The target, a DUF4318 domain-containing protein from Clostridium (possibly one domain of it): MSEGFFAKLLKKGFDVELDEKPSDREEFFIEIEKYCAKEYFKFEFIQRTKPAIISINDVTYKCELVQKGRSGWFLDFKEI

The starting binder, a nanobody numbered sequentially along its chain: EVQLVESGGGLVQAGGSLRLSCVASGIGASLDNMAWYRQPPGNERDWVATINGENTYYADSVKGRFTVSRDNAKNTLYLQMNSLEPEDTATYYCWDNRRDIWGQGTLVTVSS

The predicted pose of the binder on its target:
């Protein structure tokens, strides 16, 4: 997967589908960390609350928990 | 114990400006990582702006109109609100990210 693919995903915004709704704030952060670890992304939290503010590969995102449809839960990342 | 006290809210006409203040007091008070939230009547508390070190971040709805800043000598966080709209009507709260504490809120009412 080329540099262009990662740049497209990380520079504008993207959603990450979750298996289930995080039960609390700490589980929300854990899901973000799991995703970054799975993708081998460098990351650092700037704000550990809702919304989270996080640097991923030196790009700063706002991350929110969002629901799409009746049962789909996602981490929604938007560059800020 | 650290306490946060907001002030500067009031009634203002659309297009107007207000500056909110949040004074932090107590042993160990600092303003390194702070945020403003607001709660519109009958709605949930929404994120407005965050300051972390020298960096500032804004919700899309206020970007370009609101500016967060601080004066460390006075232990005071500010929110300069310009070009106010009726939808900016809310109780505004400051929040200390490191300590997870909130101020009491200050009401801003924007009339047309």

The site on the target takes in strand residues Ile46, Gln47, Ile53, Thr60, Lys62 and Glu64, loop residues Lys11, Arg48, Thr49, Lys50, Pro51 and Ile80, and Arg25 on a helix. Every structure here is computed, and every effect comes from comparing predicted interfaces, with nothing measured. Each candidate mutates the template, the best binder so far, and is judged against it.

## Asparagine at 57

What happens with asparagine in place of Tyr57, in CDR2? It is predicted to impair binding. The tyrosine lies against target Ile46, Ile53, Thr60 and Ile80, whereas the candidate cannot be placed reliably. A small amide probably covers this largely hydrophobic patch poorly.

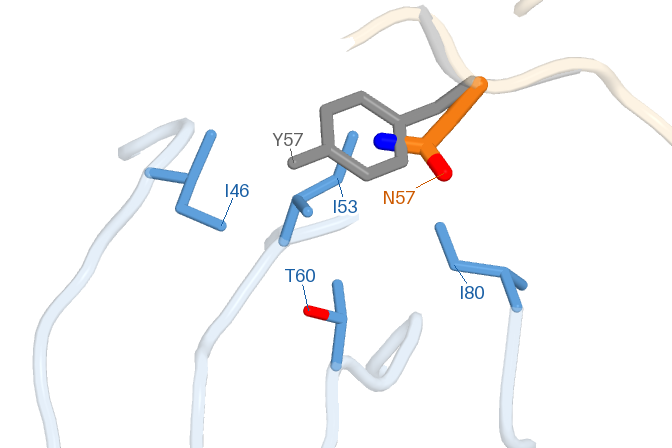
Asparagine (orange) in place of Tyr57 (gray), overlaid on the template's pose, with target Ile46, Ile53, Thr60 and Ile80 (blue). The close-ups each come from a single predicted structure, whose polar contacts are dashed; the text counts only contacts that most of the models share.

## Histidine at 50

How does histidine fare in place of Thr50, also in CDR2? This candidate is predicted to bind worse. Threonine hydrogen-bonds to target Gln47 and touches Ile53; with histidine, the pose is uncertain. The ring may be too bulky here.

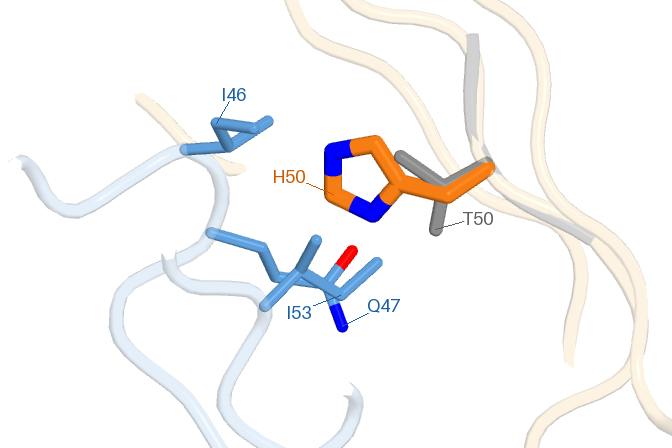
Histidine in place of Thr50, overlaid on the template's pose near target Ile46, Gln47 and Ile53.

## Positions 50 and 95

What about leucine in place of Thr50, with asparagine in place of Trp95 in CDR3? Together they are predicted to impair binding, and no dependable pose emerges. Leucine cannot keep the hydrogen bond to target Gln47, and asparagine offers target Thr49 less surface than tryptophan does. Either could be responsible.

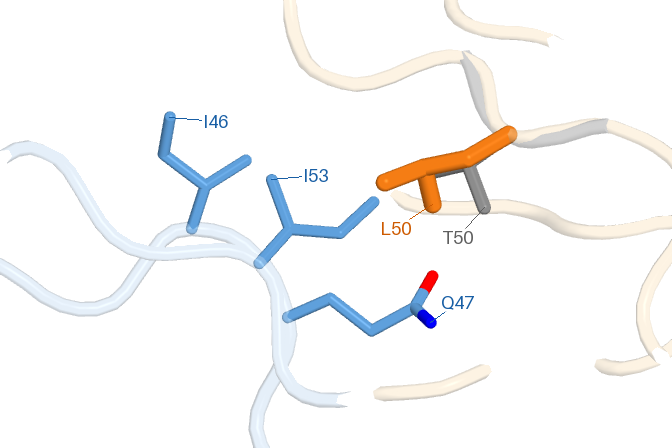
Leucine in place of Thr50, overlaid on the template's pose near target Ile46, Gln47 and Ile53.

## Glutamine at 57

Does glutamine in place of Tyr57 help or hurt? It is predicted to impair binding, leaving the docking unresolved. Though longer than asparagine, it likewise lacks a broad face to lay against the target's isoleucines.

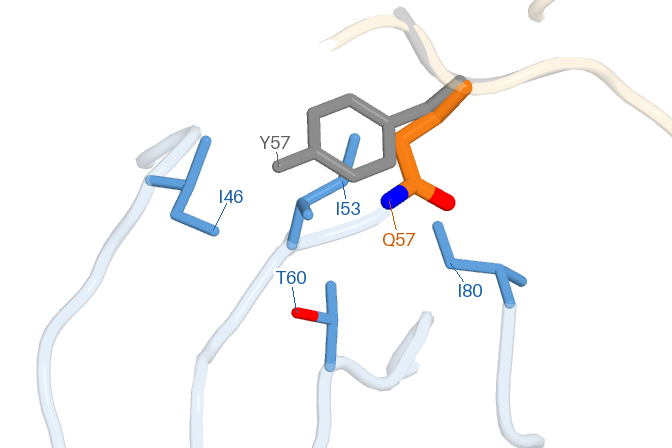
Glutamine in place of Tyr57, overlaid on the template's pose near target Ile46, Ile53, Thr60 and Ile80.

## Positions 95 and 100

What follows from two CDR3 mutations, valine in place of Trp95 and glutamate in place of Asp100? The pair is predicted to improve binding and becomes the template. Valine gives up the contact with target Thr49 and finds no lasting partner, while the longer glutamate keeps the salt bridge to target Arg25. Binder Asn97 gains a hydrogen bond to target Gln47, and Tyr57 leaves target Ile53. Neither mutation can be credited alone.

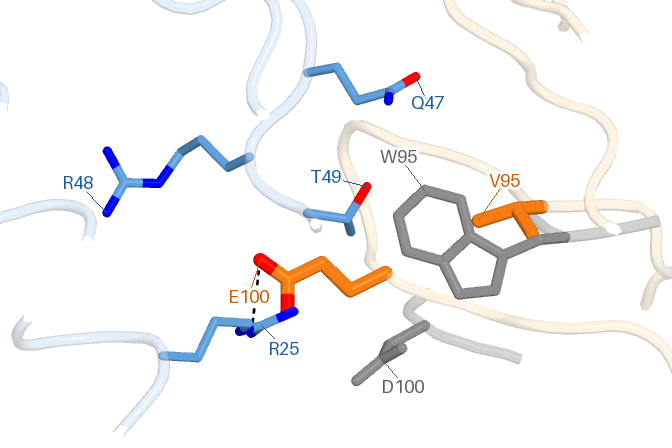
Valine in place of Trp95 and glutamate in place of Asp100, with target Arg25, Gln47, Arg48 and Thr49.

## Positions 33 and 52

How about isoleucine in place of Asn33 in CDR1, with phenylalanine in place of Asn52 in CDR2? The candidate is predicted to bind much worse and has no credible pose. Both asparagines meet target Ile46, with Asn33 hydrogen-bonding to its backbone. Isoleucine's side chain cannot do that, but the two effects are not separable.

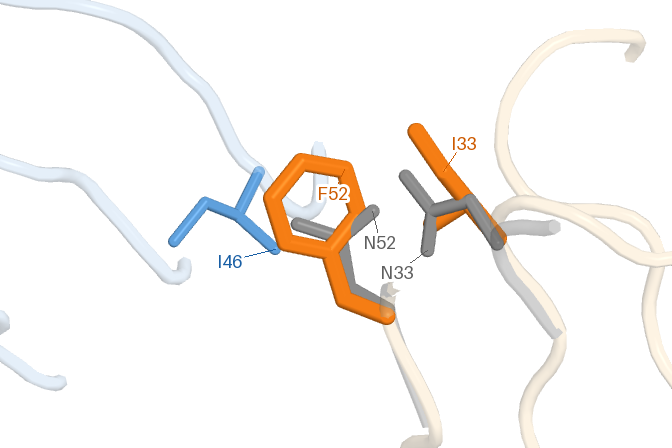
Isoleucine in place of Asn33 and phenylalanine in place of Asn52, overlaid on the template's pose near target Ile46.

## Leucine at 97

What does leucine do in place of Asn97, in CDR3? It is predicted to impair binding severely. Asparagine rests against target Gln47 and hydrogen-bonds to it, while the candidate's placement is doubtful. Leucine may lose that bond without gaining anything in return.

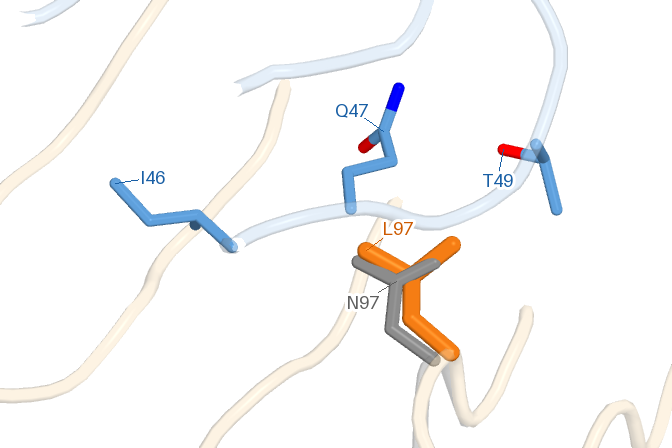
Leucine in place of Asn97, overlaid on the template's pose near target Ile46, Gln47 and Thr49.

## Tryptophan at 100

And tryptophan in place of Glu100? This candidate is predicted to bind far worse, without a trustworthy pose. A bulky neutral ring cannot form the salt bridge to target Arg25, which suggests that the negative charge matters.

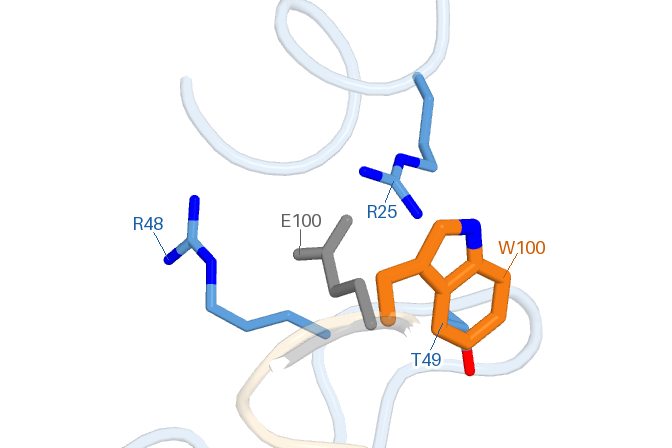
Tryptophan in place of Glu100, overlaid on the template's pose near target Arg25, Arg48 and Thr49.

## Valine at 50

What comes of valine in place of Thr50? It is predicted to impair binding sharply, and the pose becomes unreliable. Valine has nearly threonine's shape and could plausibly still touch target Ile53, but it has a methyl instead of the hydroxyl. That points to the hydrogen bond with target Gln47 as the important loss.

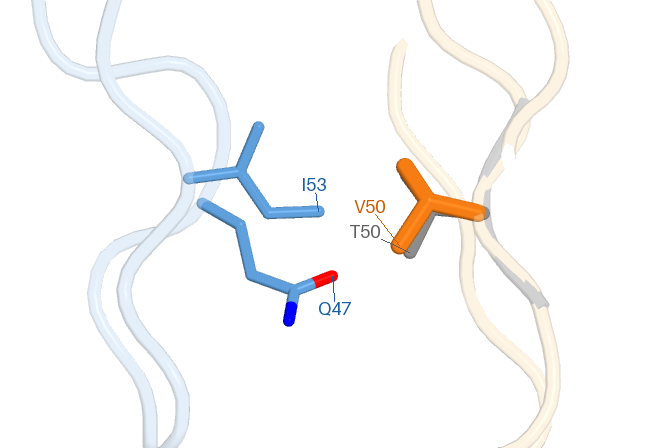
Valine in place of Thr50, overlaid on the template's pose near target Gln47 and Ile53.

## Histidine at 52

What changes with histidine in place of Asn52? The candidate is predicted to bind better, so it becomes the template. Both side chains lean on target Ile46, and the contacts alone do not explain the gain. Perhaps the ring offers more surface while remaining polar.

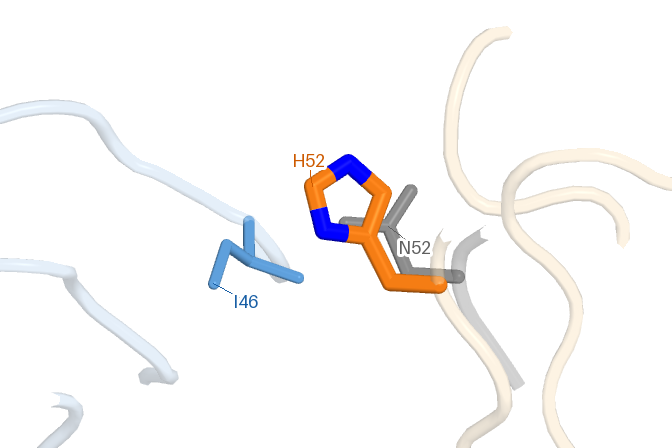
Histidine in place of Asn52, beside target Ile46.

## Leucine at 57

Can leucine serve in place of Tyr57? It is predicted to impair binding greatly. In this template the tyrosine touches target Thr60 and Ile80 and hydrogen-bonds to Thr60; with leucine, no convincing complex emerges. Being hydrophobic seems insufficient, and a flat ring may be what fits.

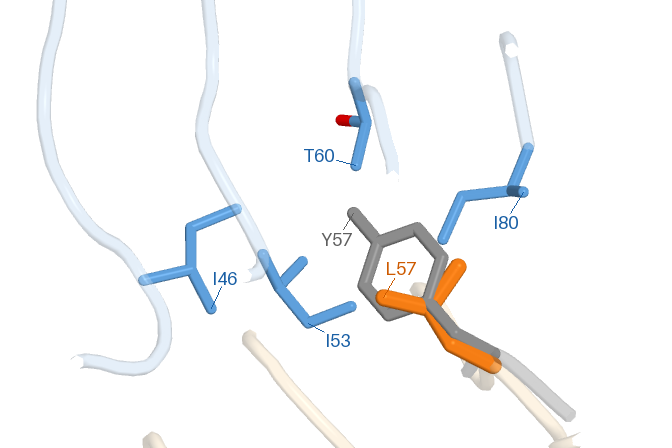
Leucine in place of Tyr57, with target Ile46, Ile53, Thr60 and Ile80.

## Phenylalanine at 52

Which way does phenylalanine in place of His52 go? The candidate is predicted to bind worse, although either ring sits against target Ile46. The contacts leave this unexplained, but histidine's smaller size or its polarity may suit the spot.

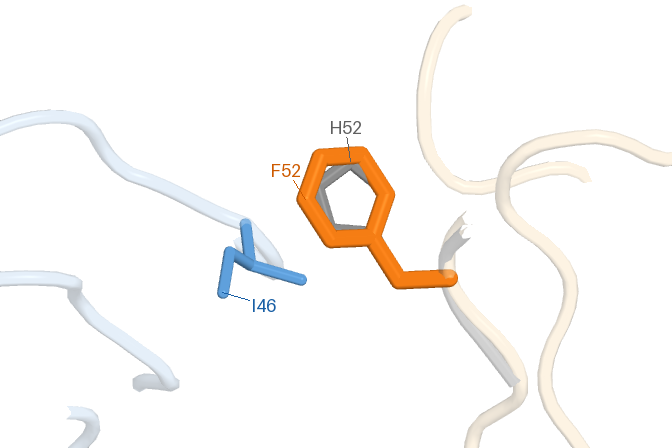
Phenylalanine in place of His52, beside target Ile46.

## Phenylalanine at 97

What is the effect of phenylalanine in place of Asn97? It is predicted to leave binding about the same, and the template stays. The ring keeps contact with target Gln47 but drops the hydrogen bond. Binder Asn33 also loses its bond to the backbone of target Ile46, while binder Trp47 gains contact with target Lys62. The added contact may offset the losses, a trade that leucine apparently cannot make.

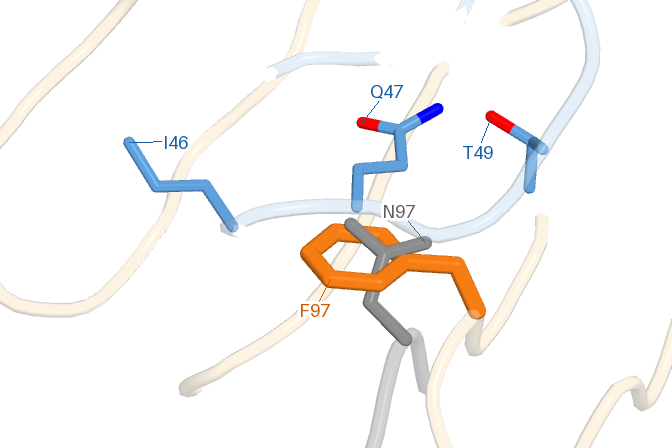
Phenylalanine in place of Asn97, with target Ile46, Gln47 and Thr49.

## Aspartate at 35

What if the binder has aspartate in place of Ala35, in CDR1? It is predicted to bind much worse. Alanine only grazes target Gln47, yet the candidate has no secure pose. A larger, charged group may be crowded here, or stripped of water without compensation.

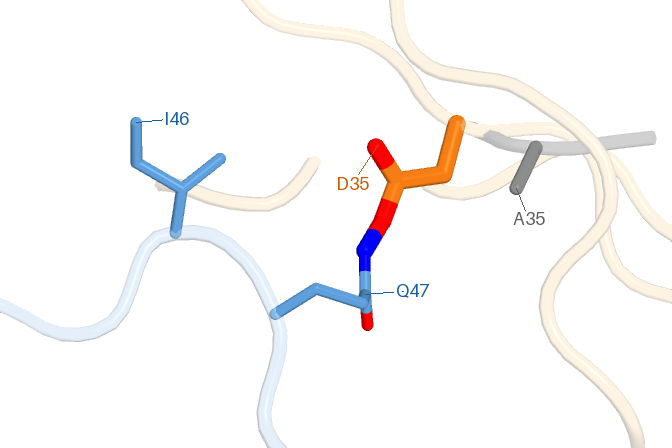
Aspartate in place of Ala35, with target Ile46 and Gln47.

## Glutamate at 50

How does glutamate do in place of Thr50? It is predicted to impair binding heavily, leaving the pose in doubt. Glutamate could accept a hydrogen bond from target Gln47, but it is long and charged beside hydrophobic Ile53. Taken with histidine and valine, this suggests a need for both small size and a hydroxyl.

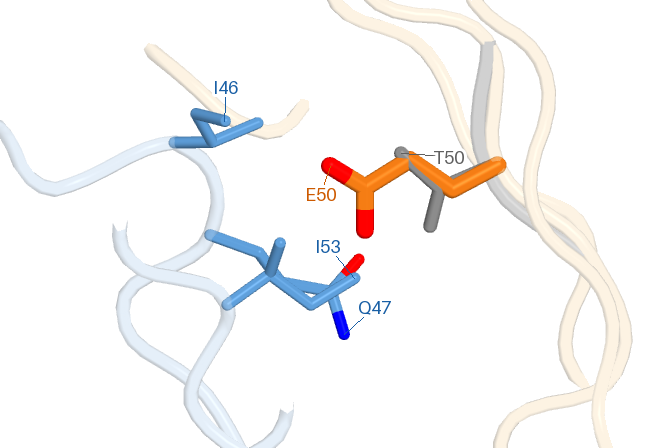
Glutamate in place of Thr50, overlaid on the template's pose near target Ile46, Gln47 and Ile53.

## Tryptophan at 95

What results from tryptophan in place of Val95, restoring the starting residue? It is predicted to improve binding greatly, and this candidate becomes the template. Where valine has no lasting contact, tryptophan lies against target Thr49 and hydrogen-bonds to target Gln47. Binder Asn33 gains a hydrogen bond to Gln47 too, and Ala35 settles against it. Binder Tyr37, in the framework, trades its hydrogen bonds to target Gln47, Thr49 and the Lys50 backbone for packing against Thr49.

The large ring probably fills space that valine leaves empty. It also hints that the earlier paired gain owes more to Glu100 than to valine, though that mutation is never tested alone.

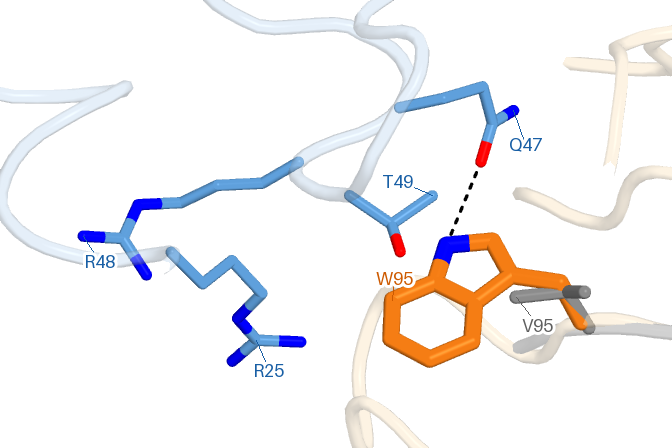
Tryptophan in place of Val95, with the old binder overlaid on the new pose, near target Arg25, Gln47, Arg48 and Thr49.

## Phenylalanine at 57

What about phenylalanine in place of Tyr57? This candidate is predicted to bind about as well, and the template is kept. Tyrosine rests on target Thr60 and Ile80, which phenylalanine only brushes, and binder Thr50 loses its packing against target Gln47. Given the results with asparagine, glutamine and leucine, the ring seems to matter more than its hydroxyl.

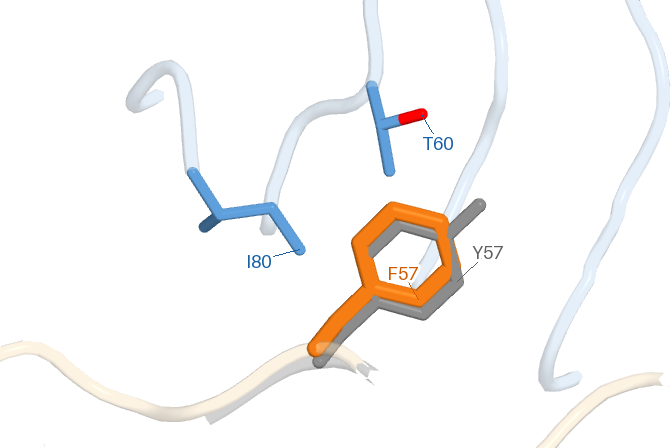
Phenylalanine in place of Tyr57, with target Thr60 and Ile80.

## Phenylalanine at 97, with Trp95

How does phenylalanine in place of Asn97 fare in this template? It is predicted to impair binding severely, with no reliable pose. Asn97 now hydrogen-bonds to the backbone of target Ile46 and Arg48 while touching Gln47. Phenylalanine cannot supply those bonds and may also crowd Trp95, so a mutation tolerated in one template can be costly in another.

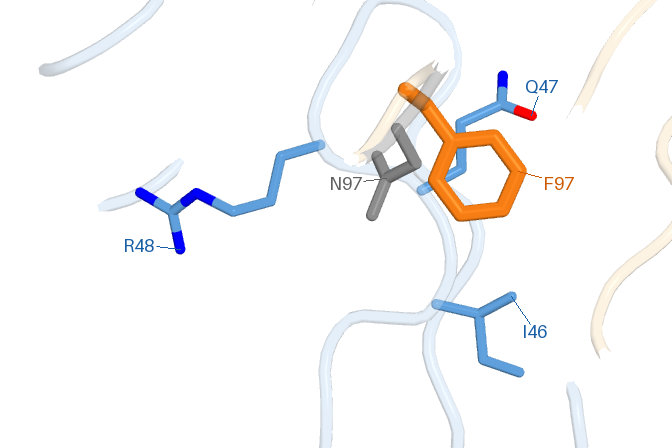
Phenylalanine in place of Asn97, with target Ile46, Gln47 and Arg48.

## What the target wants

The best design overall: EVQLVESGGGLVQAGGSLRLSCVASGIGASLDNMAWYRQPPGNERDWVATIHGENTYYADSVKGRFTVSRDNAKNTLYLQMNSLEPEDTATYYCWDNRREIWGQGTLVTVSS

It differs from the start by histidine in place of Asn52 and glutamate in place of Asp100. It is predicted to bind far better, with a confidently modelled interface.

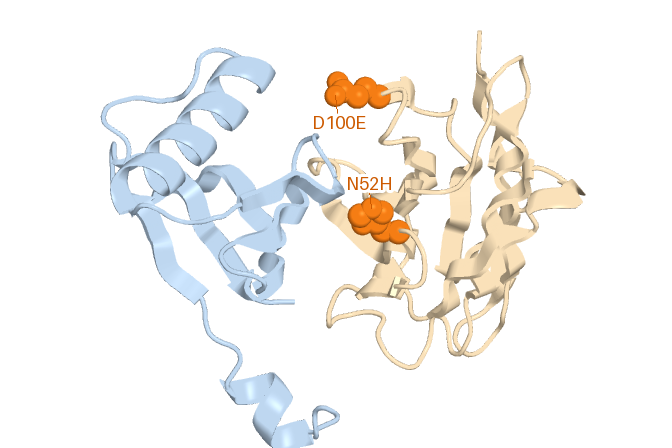
The whole final complex, with the target pale blue, the binder pale orange and the side chains that differ from the start as orange spheres.

The predictions favor a binder that surrounds target Gln47 with neutral hydrogen-bonding partners: Asn33, the small hydroxyl-bearing Thr50, and Trp95, whose ring also covers target Thr49. Asn33 and Asn97 bond to the neighboring target backbone, and little Ala35 fits against Gln47. Around this center, they favor histidine at 52 against target Ile46, an aromatic ring at 57 over target Thr60 and Ile80, and an acid at 100, where glutamate reaches target Arg25 and Arg48.

The framework adds contacts that no mutation tests. Binder Trp47 meets target Ile53, Lys62 and Ile80, Tyr37 meets target Thr49 and Pro51, and Trp102 also meets Thr49. Binder Asp46 and Asp60 form salt bridges with target Lys62 and Lys11 respectively, although like charges sit close by: Asp46 near target Glu64, and binder Lys63 near target Lys11.

The predictions disfavor an acid at 35, a bulkier, charged or purely hydrophobic residue at 50, and phenylalanine instead of histidine at 52. They also argue against losing the ring at 57, the tryptophan at 95 or the charge at 100, and against a hydrophobic side chain at 97 once Trp95 is present.